Researcher: The binder covers a surface of the YPDG domain-containing protein made of an exposed strand edge, a hydrophobic patch around a tryptophan, and loops rich in acidic residues.

The target sequence is: EEPDAPAPKQNEEFEPGYEDGSGKPGDDVKVPAPTFKDKDGNPTDAPEGTTFTPGENAPEGVKVDEKTGEITVPIPEDAKPGDKITVPVDVTYPDGSKDTVDVTVTVGEPDAPAEKPDWNDDKGQPGDKVEIPNTGGPVEDGTTVETEGPGKAEIGEDGKIIVDIDKD

The starting minibinder, 82 residues long, is: SKFRDMLIIIRDVYGGYRDTVYLFMMRNSERLFRRLERRLRRVLGDNFEIRRNKRGLVEVRVPEGDYDEREVRRIIREFILR

The predicted pose of the binder on its target:
Amino acid sequence: EEPDAPAPKQNEEFEPGYEDGSGKPGDDVKVPAPTFKDKDGNPTDAPEGTTFTPGENAPEGVKVDEKTGEITVPIPEDAKPGDKITVPVDVTYPDGSKDTVDVTVTVGEPDAPAEKPDWNDDKGQPGDKVEIPNTGGPVEDGTTVETEGPGKAEIGEDGKIIVDIDKD
Amino acid sequence: SKFRDMLIIIRDVYGGYRDTVYLFMMRNSERLFRRLERRLRRVLGDNFEIRRNKRGLVEVRVPEGDYDEREVRRIIREFILR
Repeated sequence: EEPDAPAPKQNEEFEPGYEDGSGKPGDDVKVPAPTFKDKDGNPTDAPEGTTFTPGENAPEGVKVDEKTGEITVPIPEDAKPGDKITVPVDVTYPDGSKDTVDVTVTVGEPDAPAEKPDWNDDKGQPGDKVEIPNTGGPVEDGTTVETEGPGKAEIGEDGKIIVDIDKD
Repeated sequence: SKFRDMLIIIRDVYGGYRDTVYLFMMRNSERLFRRLERRLRRVLGDNFEIRRNKRGLVEVRVPEGDYDEREVRRIIREFILR
């Protein structure tokens, strides 16, 4: 009889894939469990007993559910919108073979964008000539106003801009 | 009379974004508005939004980034209603 060919290793038969994540500074972002594909690119289940661990140089504080592969990624409070956090994940199959997958978490791009203030809408409540109404989202802490030319401006109720030309 | 010759600059924080918003009155002319837009595009590329309303108020919104802010203000001042 002809000798049996060696069995393919499971990391050659399965390809794990993660969806990328996003969140804002200070969030804990959850990345759903990976999906798997076979050699032909068809969806498949991972072999029973497949485990998931953080890979080499995973960012501090990252947690990976060993059984499901779900990832929790803490976003540093000092991260900036547009930053990308790369999380390596080791996928270990029952036969001892491994895949390593990098997952990207993007800072400052939530699933739905925040409504920004709107100081240019024709449909707001009428203001006088020294007020510019805000018909959009709320003005958040940290927003500042300055002026060039005569007068001053400041943020008032409901985020309107109050213009003071008659003072100093 | 009251909102002439003045540029309001707002460092707008919203939903994790930080934009600079320039508000000013401008003469209500489509040709001047398009000229302003072209001038700003030479400095900012596609990285800004510009709108005007029926009252002549113009809003220029620039996402946080490294751009020549003094040149942007200089351009805007050429168009401010006096």

How do they meet?

Modeller: All structures and outcomes here are computed predictions, with no binding measurements behind them. The binder's first strand pairs with the target's backbone at T144, E146 and E148, while its sheet covers target W119. Every residue we discuss above position 100 belongs to the target, and the rest to the binder. Each round edits the template, meaning the best design so far.

Researcher: We begin with R51S and V58L. R51, in strand 3, forms a salt bridge with D118 and lies against N120; V58, in strand 4, only grazes N120. What happens?

Modeller: The design scores about level with the template, which stays. S51 hydrogen-bonds to N120, and L58 makes no lasting contact. The D118 bridge appears dispensable in this setting.

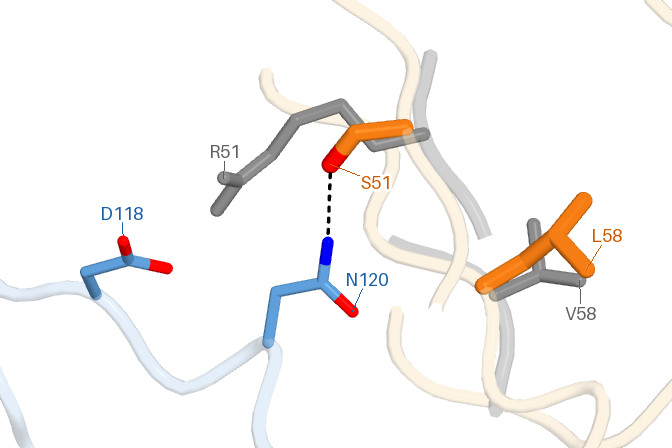
R51S and V58L beside target D118 and N120, with old side chains gray, new ones orange and target residues blue. The close-ups each come from a single predicted structure, whose polar contacts are dashed; the text counts only contacts that most of the models share.

Researcher: What about E59I and R77M? E59, in strand 4, rests against N120, and R77, in helix 2, pairs with the charge of E148.

Modeller: The predicted effect is positive, and this becomes the template. I59 just brushes W119, as M77 does E148. Removing an acid near an acidic target may help, but such light contacts explain little.

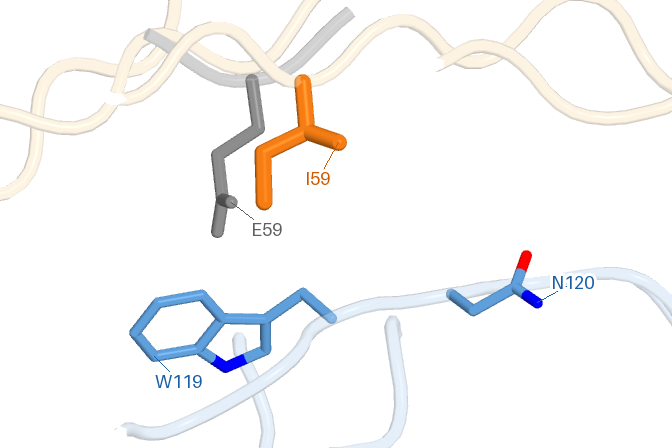
E59I with target W119 and N120.

Researcher: Next come R11Q and I59Q. R11, in strand 1, pairs with the T144 backbone and forms a salt bridge with E146; I59 skims W119.

Modeller: This scores below the template and is dropped. Q11 keeps the backbone pairing but loses the bridge, while Q59 hydrogen-bonds to the W119 backbone and touches N120. Neither edit can be blamed alone.

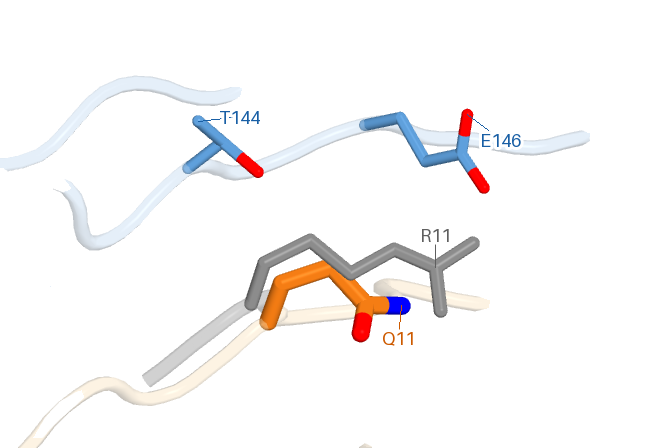
R11Q with target T144 and E146.

Researcher: And Y14I with G16K? Y14 ends strand 1 against K116, and G16, in the following loop, has no stable contact.

Modeller: The predicted effect is strongly negative, so the template stands. I14 only grazes D141 and G142, and K16 hardly reaches E115 and E140. Losing the ring against K116 may be costly, as may losing glycine's flexibility.

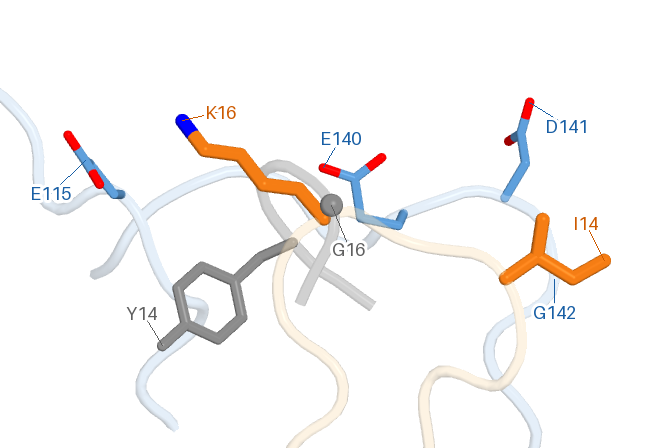
Y14I and G16K near target E115, E140, D141 and G142, with the old binder overlaid on the new pose.

Researcher: How do M6L, I10V and I59Q fare? Loop residue M6 touches T147, G151, K152 and V163. I10, in strand 1, meets W119, V145 and I161, and I59 skims W119.

Modeller: They make no clear difference and are not kept. L6 lies on T147, G149 and G151, and the shorter V10 loses I161. Q59 hydrogen-bonds to D118 and the W119 backbone, possibly offsetting the reduced packing.

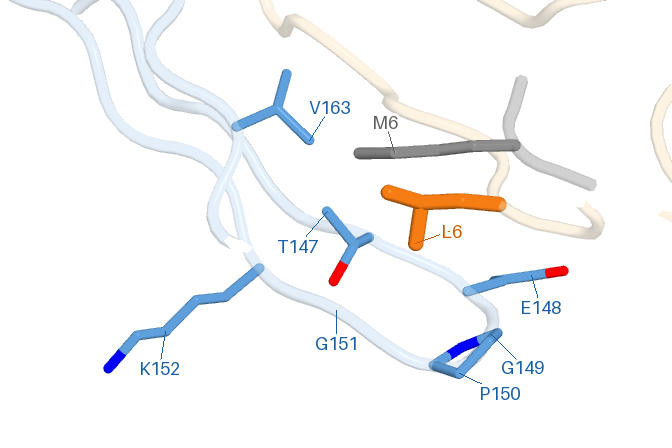
M6L with target T147 through K152 and V163.

Researcher: Now D5F, M6L and D12A. D5, in the opening loop, touches P150, M6 sits as before, and D12, in strand 1, touches P117.

Modeller: Together they score above the template and are carried forward. F5 rests on P150, L6 spans T147 and G149 to G151, and A12 meets W119. Binder V13 gains a backbone hydrogen bond with E140. Trading two acids for nonpolar side chains plausibly suits the proline and tryptophan rings of this negatively charged target, though the credit belongs to the set.

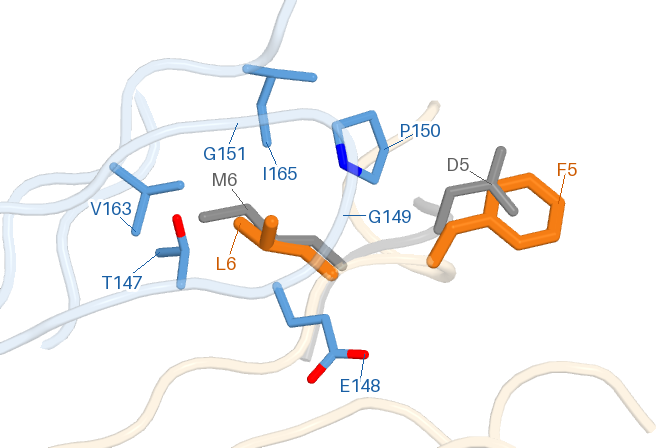
M6L and D5F with target T147 through G151, V163 and I165.

Researcher: What of I10V and V13P, both in strand 1? I10 contacts W119, V145 and I161. V13 lies against E140 and G142, and its backbone bonds to E140 and T143.

Modeller: The predicted effect is neutral, leaving the template unchanged. V10 retains only W119. P13 loses those hydrogen bonds but nestles against E140, G142 and T143. New contacts from binder Y17 to A112 and P113 may compensate for these losses and for Y14 leaving its site.

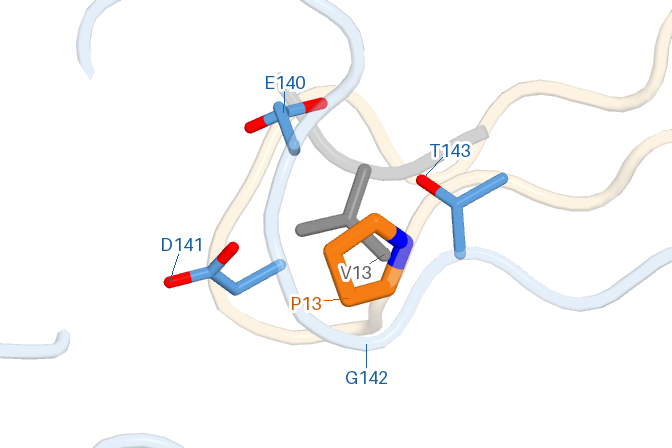
V13P with target E140 through T143, with the old binder overlaid on the new pose.

Researcher: Take L7R, I10V and E49A. L7, in strand 1, touches E148 and pairs with its backbone. I10 sits as before, and E49, in strand 3, forms a salt bridge with K116.

Modeller: The design roughly ties with the template, which remains. R7 keeps the pairing and adds a salt bridge to E148, V10 loses I161, and A49 has no lasting contact. One bridge may be making up for the other.

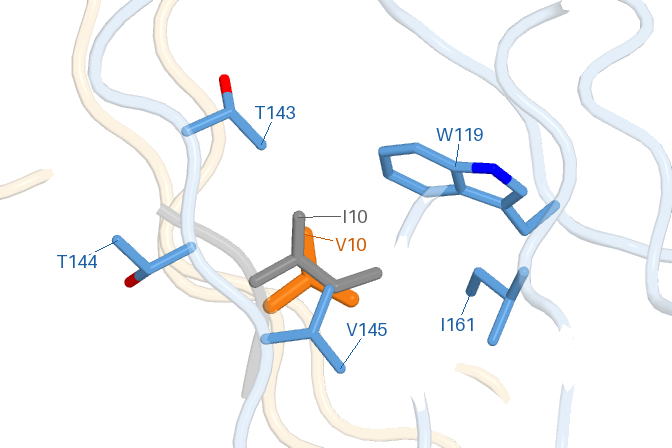
I10V with target W119, T143 through V145 and I161.

Researcher: And L7R with I8L? L7 pairs with E148, while its strand neighbour I8 lightly touches a patch including I132, V145, A153, I161 and V163.

Modeller: That scores far below the template and is discarded. The binder adopts another pose, with R7 losing the backbone pairing and L8 lying on G149 to G151. Since L7R is tolerated in the previous combination, I8L is the likelier cause, perhaps because beta-branched isoleucine better supports the strand.

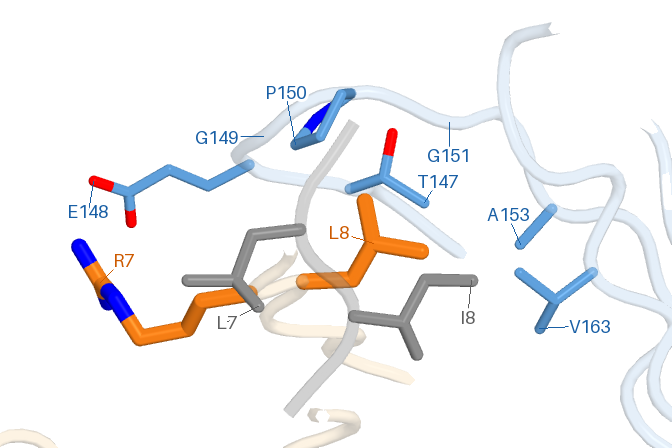
I8L and L7R with target T147 through G151, A153 and V163.

Researcher: Consider A12L, R73E and M77S. A12 touches W119. In helix 2, R73 forms salt bridges with E146 and E148, and M77 leans on E148.

Modeller: The predicted effect is negative, and the template stays. The pose changes: L12 meets T143, V145 and I161, while E73 and S77 have no steady partners. E73 may be repelled by the glutamates, or leucine may be too bulky beside W119.

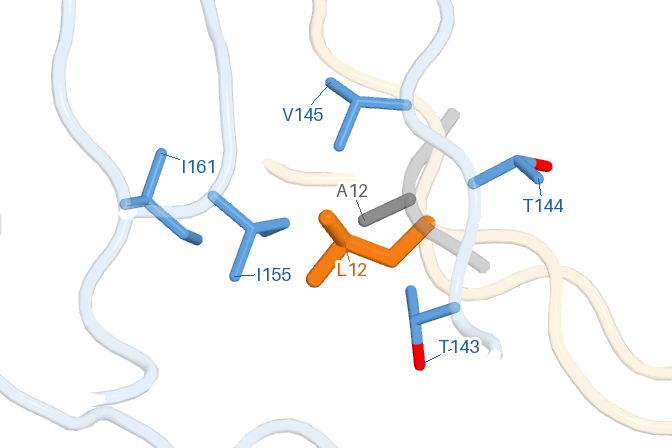
A12L with target T143 through V145, I155 and I161, with the old binder overlaid on the new pose.

Researcher: What about R11Q with M25K? R11 has its T144 backbone pairing and E146 bridge; M25, in strand 2, makes no consistent contact.

Modeller: The pair scores above the template and takes its place. Q11 again keeps only the backbone pairing, while K25 forms a salt bridge with D122. Binder L23 also gains I132, and L57 gains D122. A positive charge facing that acidic loop is a plausible benefit, although M25K never appears alone.

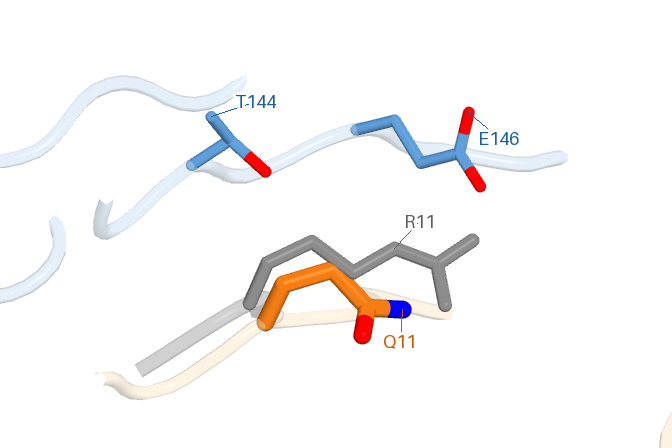
R11Q beside target T144 and E146.

Researcher: Then R51M and M77H? R51 bridges to D118, and M77 rests on E148.

Modeller: Here the predicted effect is negative, so neither is kept. M51 scarcely reaches D118, and H77 hydrogen-bonds to E148. The lost bridge might matter, but the round with R51S loses it without penalty, so the contacts leave this unexplained.

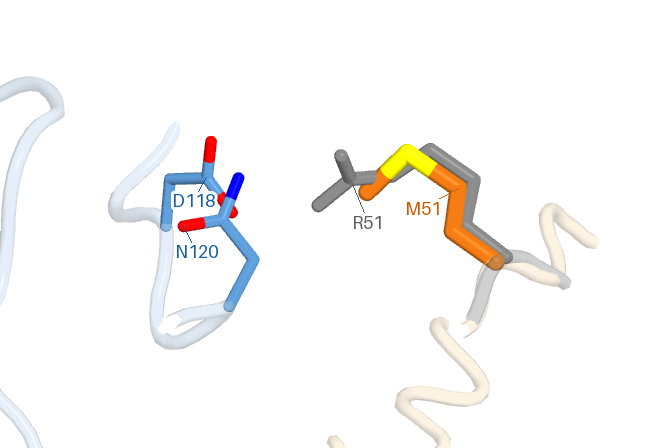
R51M with target D118 and N120.

Researcher: How about L7I and M77K? Both old residues meet E148, L7 through its backbone and M77 by packing.

Modeller: The result is essentially unchanged, and so is the template. I7 preserves the backbone bond, which probably matters more than the side chain there. K77 forms a salt bridge with E148, without evident net benefit.

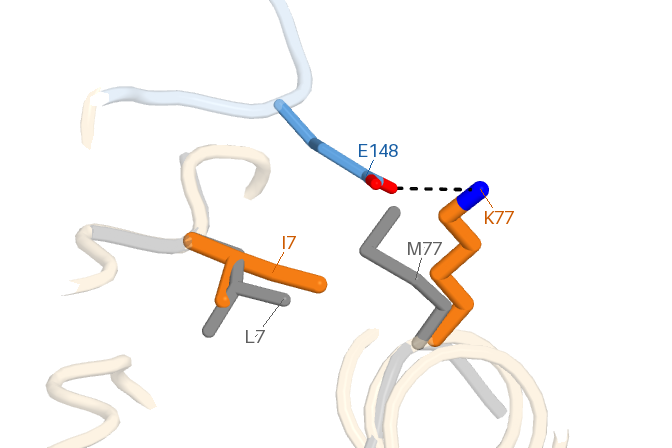
L7I and M77K with target E148.

Researcher: Next are Q11T and R51Q. Q11 pairs with the T144 backbone, and R51 with the charge of D118.

Modeller: This falls far below the template and is set aside. In a different pose, T11 pairs with E146 instead, and Q51 only brushes W119. That suggests the strand slips out of register, though either edit could be responsible.

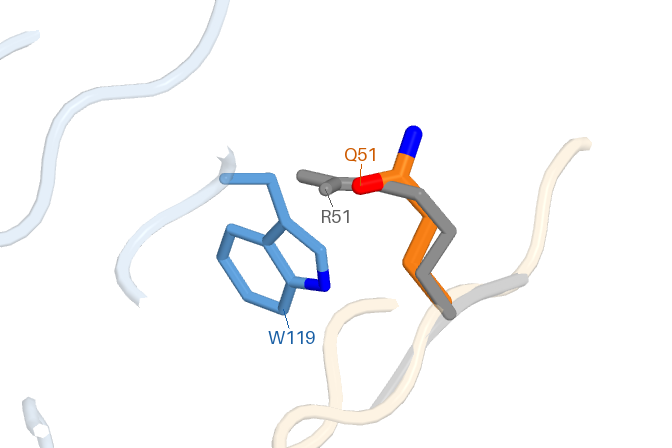
R51Q near target W119, with the old binder overlaid on the new pose.

Researcher: And G15K with E49F? The backbone of loop residue G15 hydrogen-bonds to E140, and E49 bridges to K116.

Modeller: A large negative effect is predicted, so the template holds. The binder repositions, with K15 forming a salt bridge to E140 and F49 lying on T135. The round with E49A tolerates losing the K116 bridge, so losing glycine or adding a bulky ring seems the likelier problem.

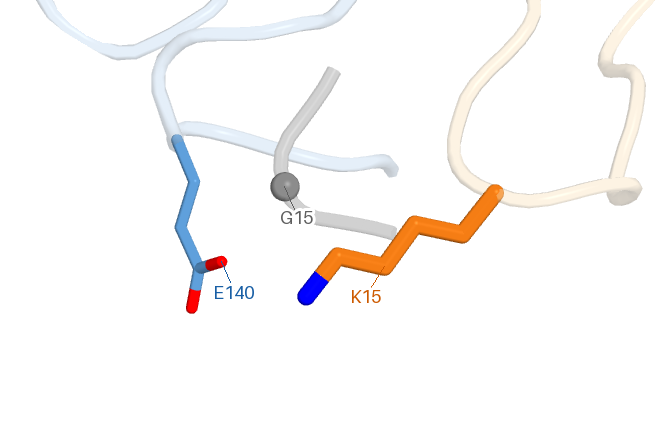
G15K near target E140, with the old binder overlaid on the new pose.

Researcher: What do L6I and L57Y do? L6 covers T147 and G149 to G151; L57, in strand 4, touches N120 and D122.

Modeller: They score below the template and are not adopted. I6 loses G149, and Y57 trades N120 for I132. Binder N53 also loses its hydrogen bond to D122. Isoleucine may fit the target's turn less well, or tyrosine may disturb the contacts around D122.

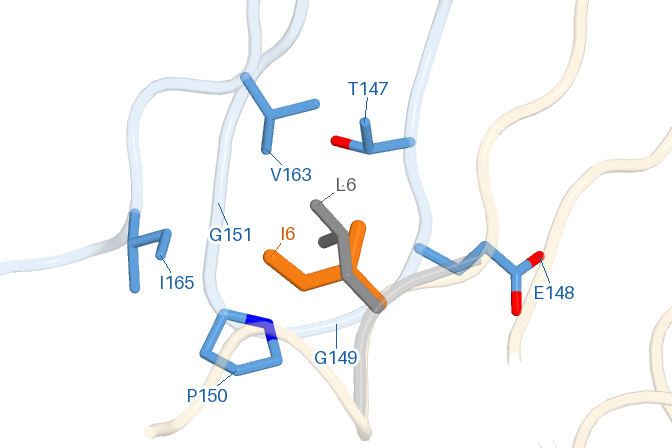
L6I with target T147 through G151, V163 and I165.

Researcher: Which design is best overall?

Modeller: The template carrying D5F, M6L, R11Q, D12A, M25K, E59I and R77M. It scores far above the start, and its interface is predicted with confidence.

Its sequence is: SKFRFLLIIIQAVYGGYRDTVYLFKMRNSERLFRRLERRLRRVLGDNFEIRRNKRGLVIVRVPEGDYDEREVRRIIMEFILR

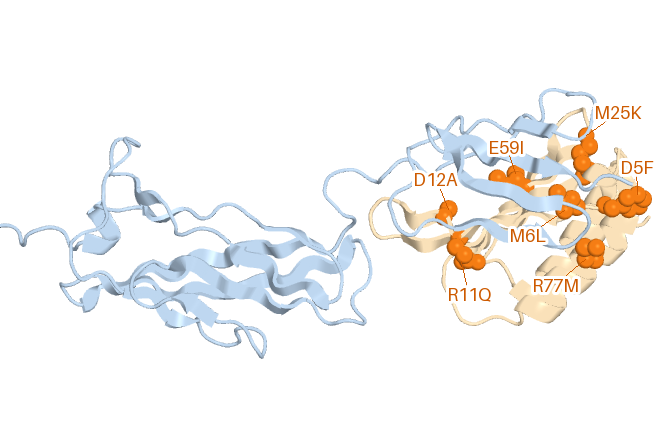
The whole final complex, with the target pale blue, the binder pale orange and side chains that differ from the start as orange spheres.

Researcher: So what does this target want from a binder?

Modeller: The predictions favor a strand held in register, with binder positions 7, 9 and 11 paired to target E148, E146 and T144. Nonpolar side chains surround it: I8 and I10 on I161, and I10, A12, V21 and L23 on W119. Valine is tolerated at position 10. At one end, F5 and L6 cover the P150 turn; at the other, Y14 lies along K116 and G15 meets E140.

They also favor fewer acids on the binder, nonpolar residues at 59 and 77, and positive charges facing target acids: K25 by D122, R51 by D118 and R73 by E146. An added salt bridge is no guarantee of improvement, however.

With the caveat that all edits come in combinations, the predictions argue against leucine at 8 or 12, threonine at 11, an acid at 73, and replacing Y14 or the glycines after it. Most of the largest predicted losses come when the binder shifts out of its pose.